The starting design was a 119-residue nanobody against a Streptomycetaceae protein containing the C-terminal domain of NifU, from the NIF system of FeS cluster assembly.

Target sequence: MTNKDISDEAVSQALAPLAQTLAADDYQLNCARSAPHHVLVTVTAGPAACADCLVPKELIERMALQRLRALGPSAPWAVEVRYPTDPAETITR

Starting nanobody: DVQLVESGGGLVQAGGSLRLSCAASGFTFSDGFPYWGRQAPGKGREWVSGIITGWGVTAYAKSVKGRFTISRDNAKNTLYLQMNNLKPEDTALYYCARARGLRARLAYWGQGTQVTVSS

Predicted starting complex, target first:
């Protein structure tokens, strides 16, 4: 059986230029897959970065999609973006 | 010596159109991430639309998507915002700005051009 799955490493490498662009301003990009062609892009702010200064998520989403489509042009890619300013979900008390 | 000058604002009835311009000097748009923002009376600044130069990417705030179109003319070093189907809630001071990297909050803005949409 042969299955042409795109690896997690391939996805990470496809997003490396976006990660480098964010890192220049002390933001970090992490990616994870919730489905074979659904990528969760999480952006966190480093100590020198302003958490509420990022461009709207739509811009990051489109940049990520551009990279993923180069990786798998026919794949039905979808991207969800999480920002440092997204509401915290857990009230820890 | 960076300078951004907005123009093209005015009073328009709902459903109308305006085209805003932002002339830049002291830098080229290829050296940053230009965008349009706006500030309505009594509200904070809202990002409207931007271009990631070198990536071929444009994006829009959800409230304006499908109605506004950002573009640029590299020969004139000018950023444009075509605004169609204007609504009263689009009333604001519109400004262009230059982001460094992927940050919407900037150290440098133009003085802005007022857009007023009457119902």
């Amino acid at each position: 059986m042969t299955n042409k799955d795109i690896s997690d490493e391939a996805v990470s490498q496809a997003l490396a230029p976006l990660a480098q662009t964010l890192a220049a301003d002390d933001y970090q990009l992490n990616c994870a897959r919730s489905a074979p062609h659904h990528v969760l892009v999480t952006v966190t702010a480093g100590p020198a970065a302003c958490a509420d200064c990022l461009v709207p998520k739509e811009l990051i989403e489109r940049m990520a999609l551009q990279r993923l489509r180069a990786l798998g042009p026919s794949a039905p890619w979808a991207v969800e973006v999480r920002y440092p300013t997204d509401p915290a979900e857990t009230i820890t008390r | 010596d960076v300078q951004l000058v907005e123009s093209g604002g005015g009073l328009v009835q709902a459903g109308g159109s305006l085209r805003l311009s932002c002339a830049a000097s002291g830098f080229t748009f290829s050296d940053g991430f230009p965008y349009w923002g706006r500030q309505a009376p009594g509200k904070g600044r809202e990002w409207v639309s931007g271009i990631i130069t070198g990536w071929g990417v444009t994006a829009y705030a959800k409230s304006v998507k499908g109605r506004f179109t950002i573009s640029r003319d590299n020969a004139k070093n000018t950023l444009y915002l075509q605004m169609n189907n204007l609504k009263p809630e689009d009333t604001a001071l519109y400004y262009c700005a230059r982001a460094r990297g992927l940050r919407a909050r900037l150290a440098y803005w133009g003085q802005g051009t007022q857009v007023t949409v009457s119902s």

Every statement about binding, like every structure, came from computation rather than measurement. Numbering is sequential along each chain, and residues belong to the nanobody unless assigned to the target.

CDR2 lay across the target's helices, with Ile52 against target Leu59 and Met63, and Trp55 against target Pro17, Leu18, Met63 and Arg67. Val57, Ala59 and framework Trp47 extended this patch. CDR3 formed backbone hydrogen bonds with a target loop at Cys53 and Val55, while Arg103 and Arg105 made salt bridges to target Asp25 and Asp52, respectively. Each mutant was built on the best design so far, called the template.

## Mutant 1

W55L in CDR2 sharply decreased predicted affinity. Tryptophan had covered a largely nonpolar patch and made a backbone hydrogen bond to target Gln66. The mutant could not be placed reliably, perhaps because leucine is too small to span that surface.

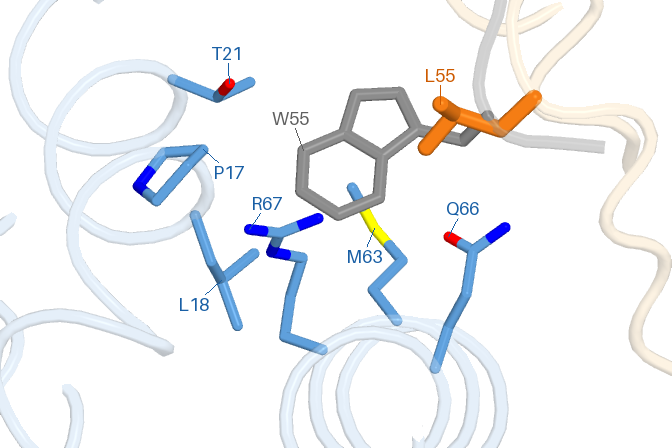
W55L overlaid on the template's pose, with the old side chain gray, the new one orange, and target residues including Pro17, Leu18 and Met63 blue. In every panel, a dashed line is a polar contact in that particular model; a bond that most other predictions lack is treated as absent in the text.

## Mutant 2

R103V in CDR3 left the modelled interaction about as strong, and the template was kept. Valine still touched target Asp25 and Cys53 but lost the salt bridge and the contact with target Tyr27, suggesting that these were dispensable in this background.

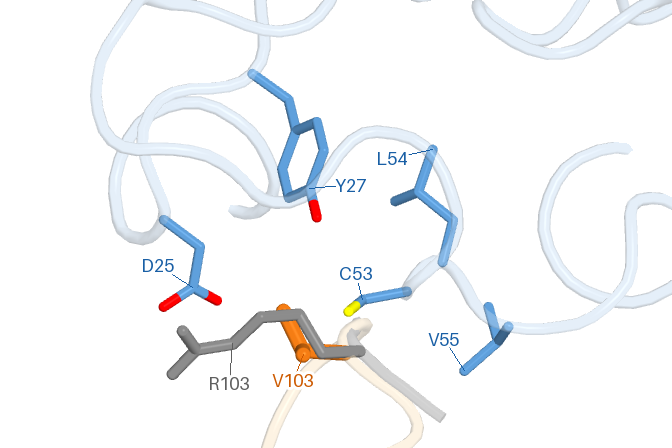
R103V beside target Asp25, Tyr27 and Cys53.

## Mutant 3

F33H in CDR1 was predicted to boost binding and entered the template. Phenylalanine had made no steady contact, whereas histidine settled against target Val55 and Leu59, plausibly extending the interface. Leu102 also reached target Ile60, while Ala104 left target Val55.

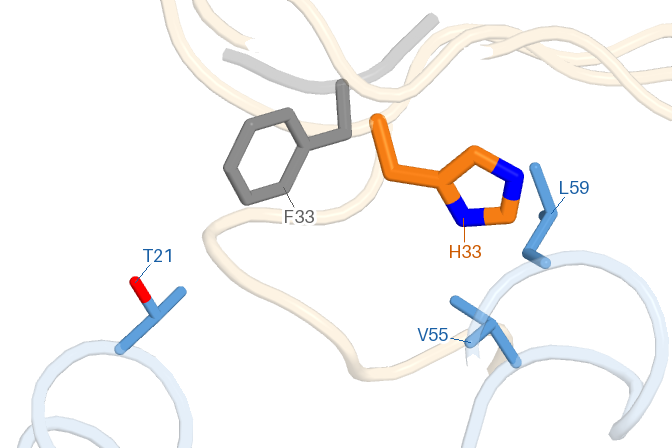
F33H near target Thr21, Val55 and Leu59.

## Mutant 4

With I52F in CDR2, the modelled interaction got weaker. Isoleucine had rested on target Leu59 and Met63, and no dependable pose emerged with phenylalanine. The ring may be too bulky for that space, despite its suitable hydrophobicity.

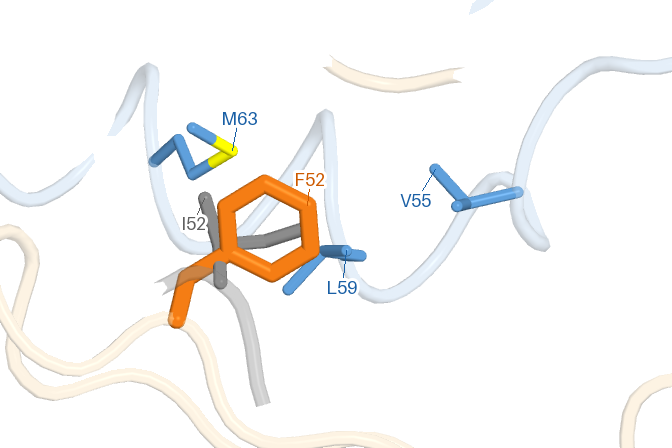
I52F facing target Val55, Leu59 and Met63.

## Mutant 5

H33Y increased predicted affinity and was carried forward. Tyrosine kept the contacts with target Val55 and Leu59; Ala104 regained target Val55, and Leu102 lost target Ile60 and Met63. Since histidine and tyrosine both improved on phenylalanine, a ring with a polar group seemed to suit this position.

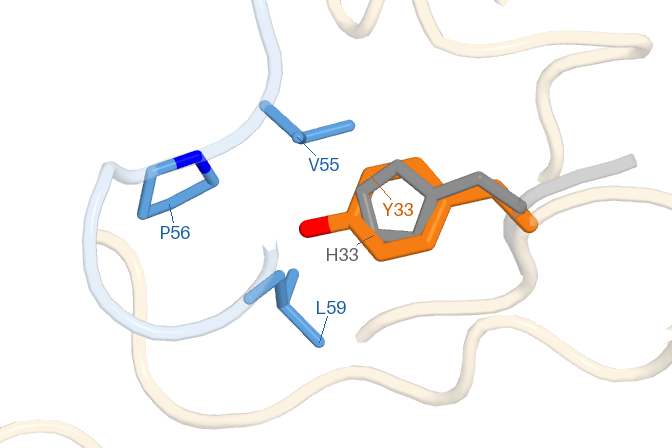
H33Y alongside target Val55, Pro56 and Leu59.

## Mutant 6

Together, L102Y and R105N in CDR3 were predicted to diminish binding greatly. Leu102 had nestled among target Thr21, Leu22 and Val55, and Arg105 had paired with target Asp52. Crowding or loss of charge could be responsible, but the pose was uncertain and neither substitution was tried alone.

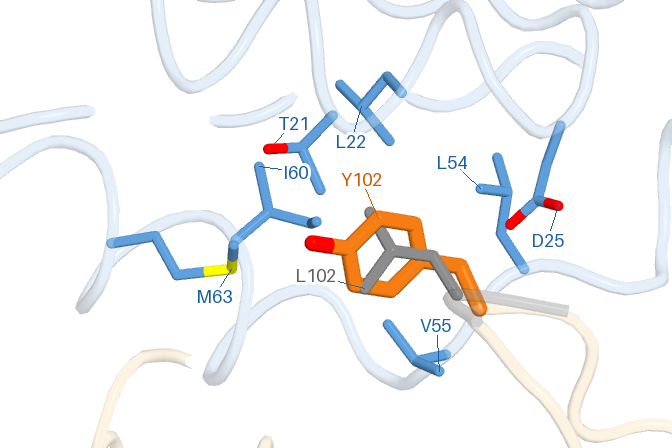
L102Y among target Thr21, Leu22 and Val55.

## Mutant 7

Predicted affinity fell steeply with A104L and R105Q. Leu104 kept the backbone hydrogen bond to target Cys53 but lost contact with target Val55. Gln105 made no lasting contact, giving up the salt bridge to target Asp52. Either change may have loosened CDR3 from the target loop.

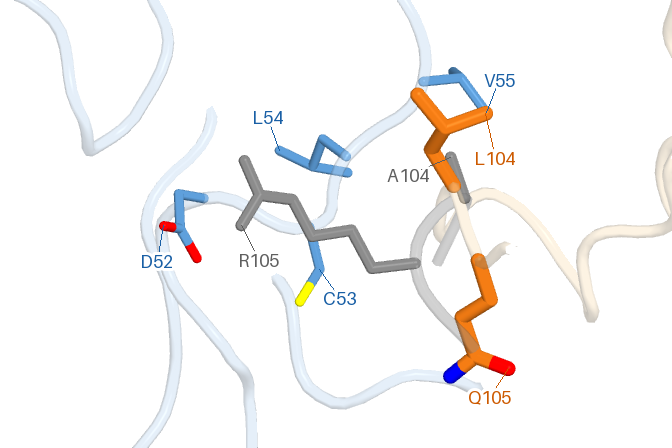
A104L and R105Q along target Asp52, Cys53, Leu54 and Val55.

## Mutant 8

G50Q in CDR2 made the modelled interaction much weaker. Glutamine pressed against target Leu59, which glycine had only grazed, but Tyr33 lost both its contacts and Val57 lost target Arg62. The added side chain probably took space that Tyr33 needed.

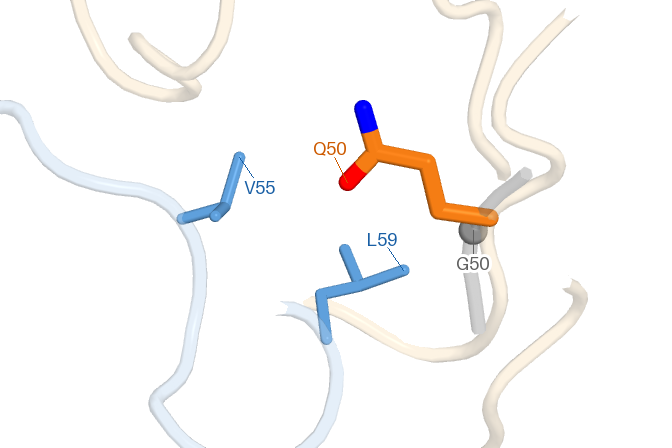
G50Q next to target Val55 and Leu59.

## Mutant 9

Combining Y33Q with G101H in CDR3 markedly decreased predicted affinity. His101 gained a hydrogen bond to target Asp25, while Leu102 lost its own bond to that residue. Gln33 no longer held target Val55 and Leu59, and the Arg105 salt bridge disappeared. These losses apparently outweighed the new bond.

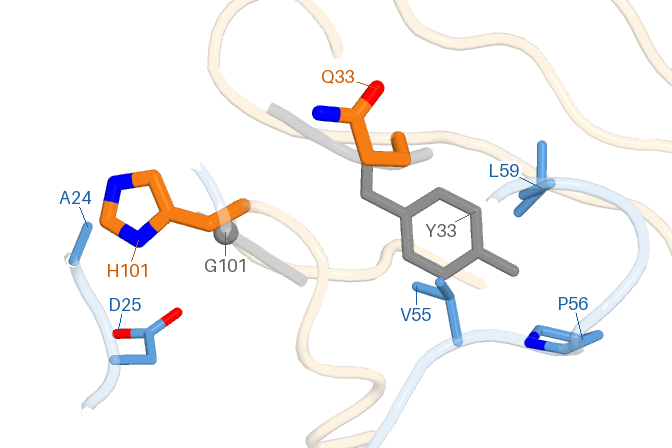
G101H and Y33Q with target Asp25, Val55 and Leu59.

## Mutant 10

The pair A59I and G101N was predicted to diminish binding severely. Ala59 had fitted against target Glu58 and Leu59, and Gly101 had just brushed target Asp25. Either site may lack room for a larger residue, though no trustworthy pose was available to show it.

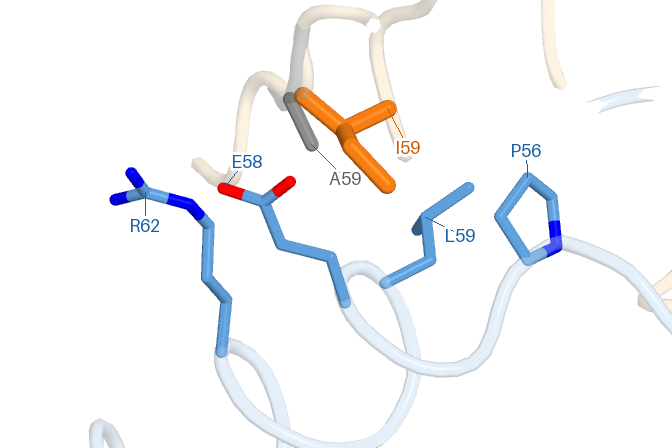
A59I near target Glu58, Leu59 and Arg62.

## Mutant 11

Predicted affinity was essentially unchanged by R103N, which was not adopted. Asparagine stayed against target Asp25 but gave up the salt bridge, a hydrogen bond and the contact with target Tyr27. As with valine earlier, a shorter, neutral residue appeared tolerable.

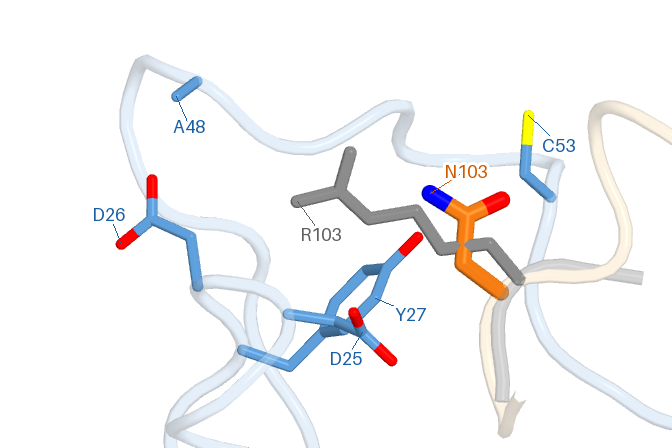
R103N beside target Asp25, Asp26 and Tyr27.

## Mutant 12

I52T with A104W weakened the modelled interaction. Thr52 retained isoleucine's partners, and Trp104 added packing and a hydrogen bond at target Leu54. However, Tyr33 lost its contacts and Leu102 its bond to target Asp25, so the local gain seemed to come at a cost elsewhere.

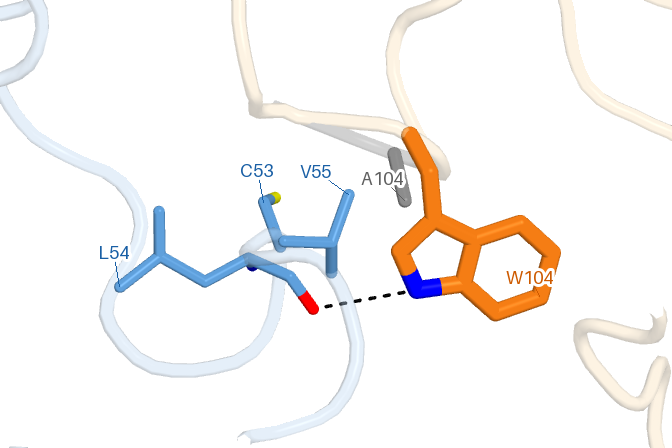
A104W against target Cys53, Leu54 and Val55.

## Mutant 13

W55G brought a large decrease in predicted affinity. It removed the ring that had covered target Pro17, Leu18, Met63 and Arg67, and the nanobody's placement became uncertain. Together with W55L, this pointed to tryptophan as an anchor.

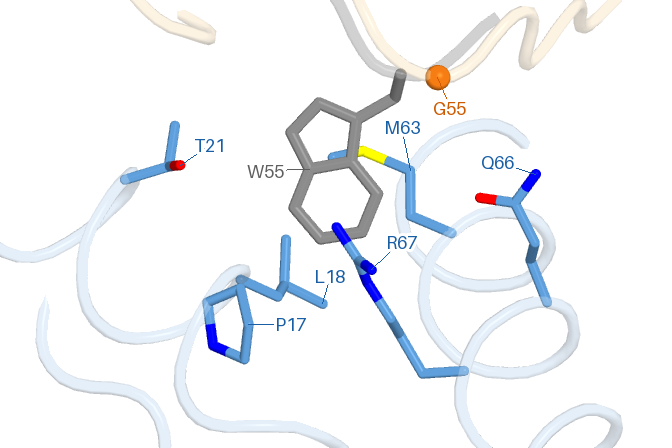
W55G opposite target Pro17, Leu18, Met63 and Arg67.

## Mutant 14

With T58S in CDR2 and A104G, the modelled interaction got stronger, and both joined the template. Position 58 lost its backbone hydrogen bond to target Arg62. Gly104 kept its bond to target Cys53 but no longer touched target Val55. The contacts did not explain the gain, although glycine might let the backbone pair with less strain.

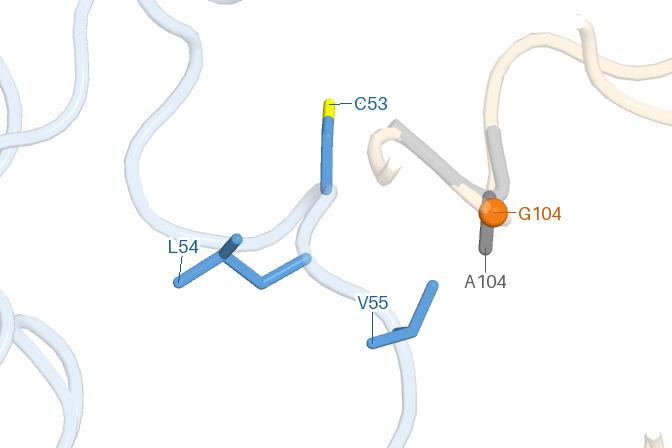
A104G beside target Cys53, Leu54 and Val55.

## Mutant 15

Y33V plus I52Y was predicted to diminish binding drastically. Both original residues had leaned on target Leu59, and the mutant found no convincing pose. Tyr52 may have been too large, as suspected for phenylalanine, but losing the ring at position 33 could also have contributed.

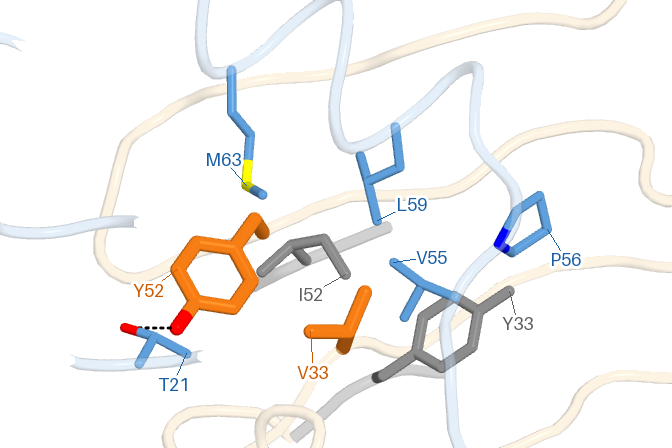
I52Y and Y33V around target Val55, Leu59 and Met63.

## Mutant 16

R103N, now on the template containing Ser58 and Gly104, decreased predicted affinity. Asparagine only skimmed target Asp25 and Tyr27, and Arg105 lost its backbone hydrogen bond to target Cys53. The same substitution had been neutral earlier; perhaps a more flexible CDR3 depended more on arginine to hold it in place.

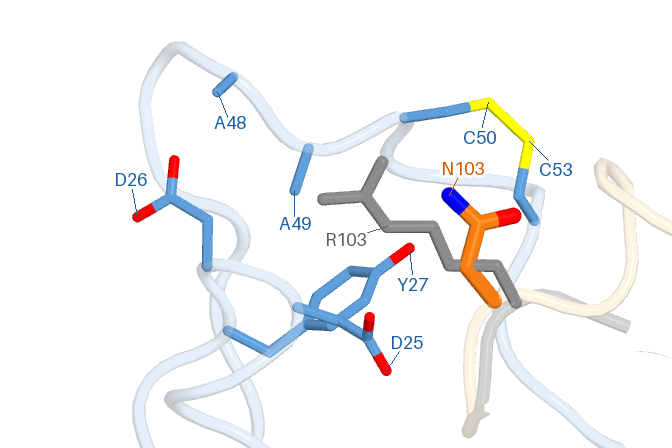
R103N near target Asp25, Tyr27, Cys50 and Cys53.

## Mutant 17

The modelled interaction got weaker with T53I in CDR2 and the reversion G104A. Nanobody position 53 made no steady contact before or after, and Ala104 regained target Val55, so the contacts offered no explanation. The result fitted a preference for Gly104 without isolating it.

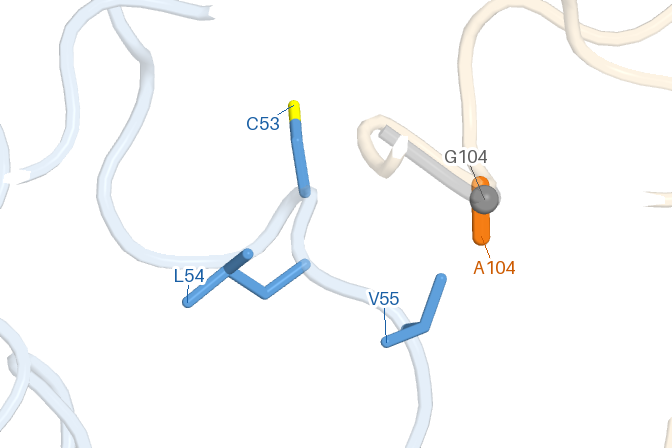
G104A alongside target Cys53, Leu54 and Val55.

## Mutant 18

V57Q and R103H together greatly decreased predicted affinity. Val57 had lain against target Arg62 and Met63, and Arg103 had paired with target Asp25. With no reliable pose, lost nonpolar packing and lost charge both remained possible causes.

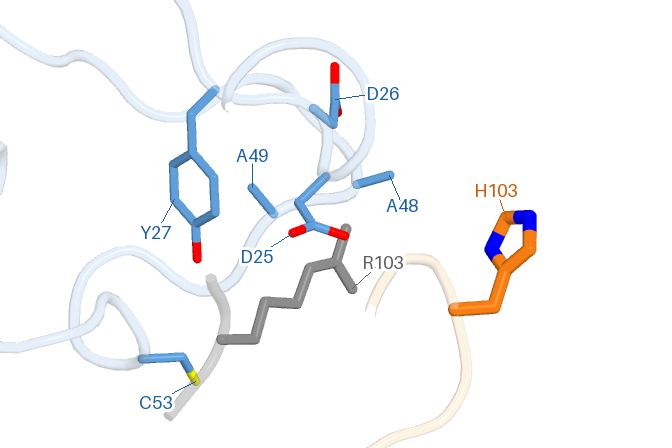
R103H overlaid on the template's pose, near target Asp25, Tyr27 and Cys53.

## Mutant 19

R103W was predicted to diminish binding sharply. Tryptophan reached target Leu22 and Leu54 and hydrogen-bonded to target Asp25, but the salt bridge was gone. Leu102 lost its bond to target Asp25 and its packing against target Val55, and Arg105 lost its backbone bond to target Cys53. The large ring probably displaced its neighbours.

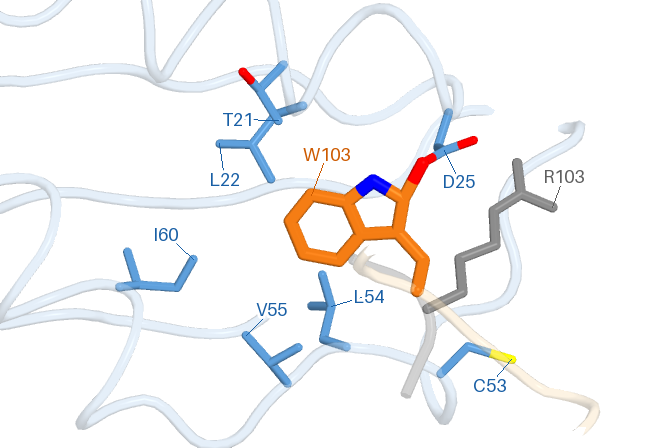
R103W among target Leu22, Asp25, Cys53 and Leu54.

## The resulting design

The best design was mutant 14, which carried F33Y, T58S and A104G relative to the start. Its predicted affinity was far higher than the starting nanobody's, and its interface was modelled with confidence.

Final nanobody: DVQLVESGGGLVQAGGSLRLSCAASGFTFSDGYPYWGRQAPGKGREWVSGIITGWGVSAYAKSVKGRFTISRDNAKNTLYLQMNNLKPEDTALYYCARARGLRGRLAYWGQGTQVTVSS

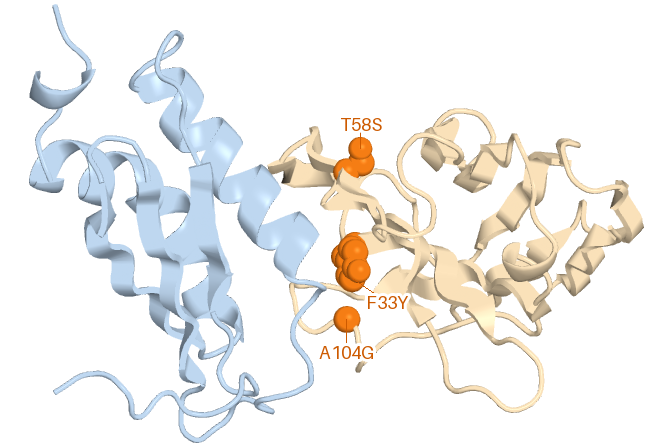
The final complex, with the target pale blue, the nanobody pale orange and side chains that differ from the start as orange spheres.

## What the target wants

On the target's helices, the predictions favored closely fitted nonpolar groups: a broad tryptophan at 55, a compact isoleucine at 52, and a polar aromatic, preferably tyrosine, at 33 to bridge target Leu59 and the neighbouring loop's Val55. Trp47, Val57 and Ala59 completed that surface, with Gly50 apparently leaving room for Tyr33.

In CDR3, they favored preserving the backbone hydrogen bonds to target Cys53 and Val55, with Leu102 against target Thr21 and Leu22, Arg103 at target Asp25, and Arg105 near target Asp52. Gly104 and Ser58 helped as a pair, and in their presence Arg103 was harder to replace.

The predictions argued against shrinking Trp55, putting glutamine at 50, or placing large rings at 52 or 103. New contacts tended not to pay when they came with the loss of Tyr33 packing or CDR3 backbone bonds.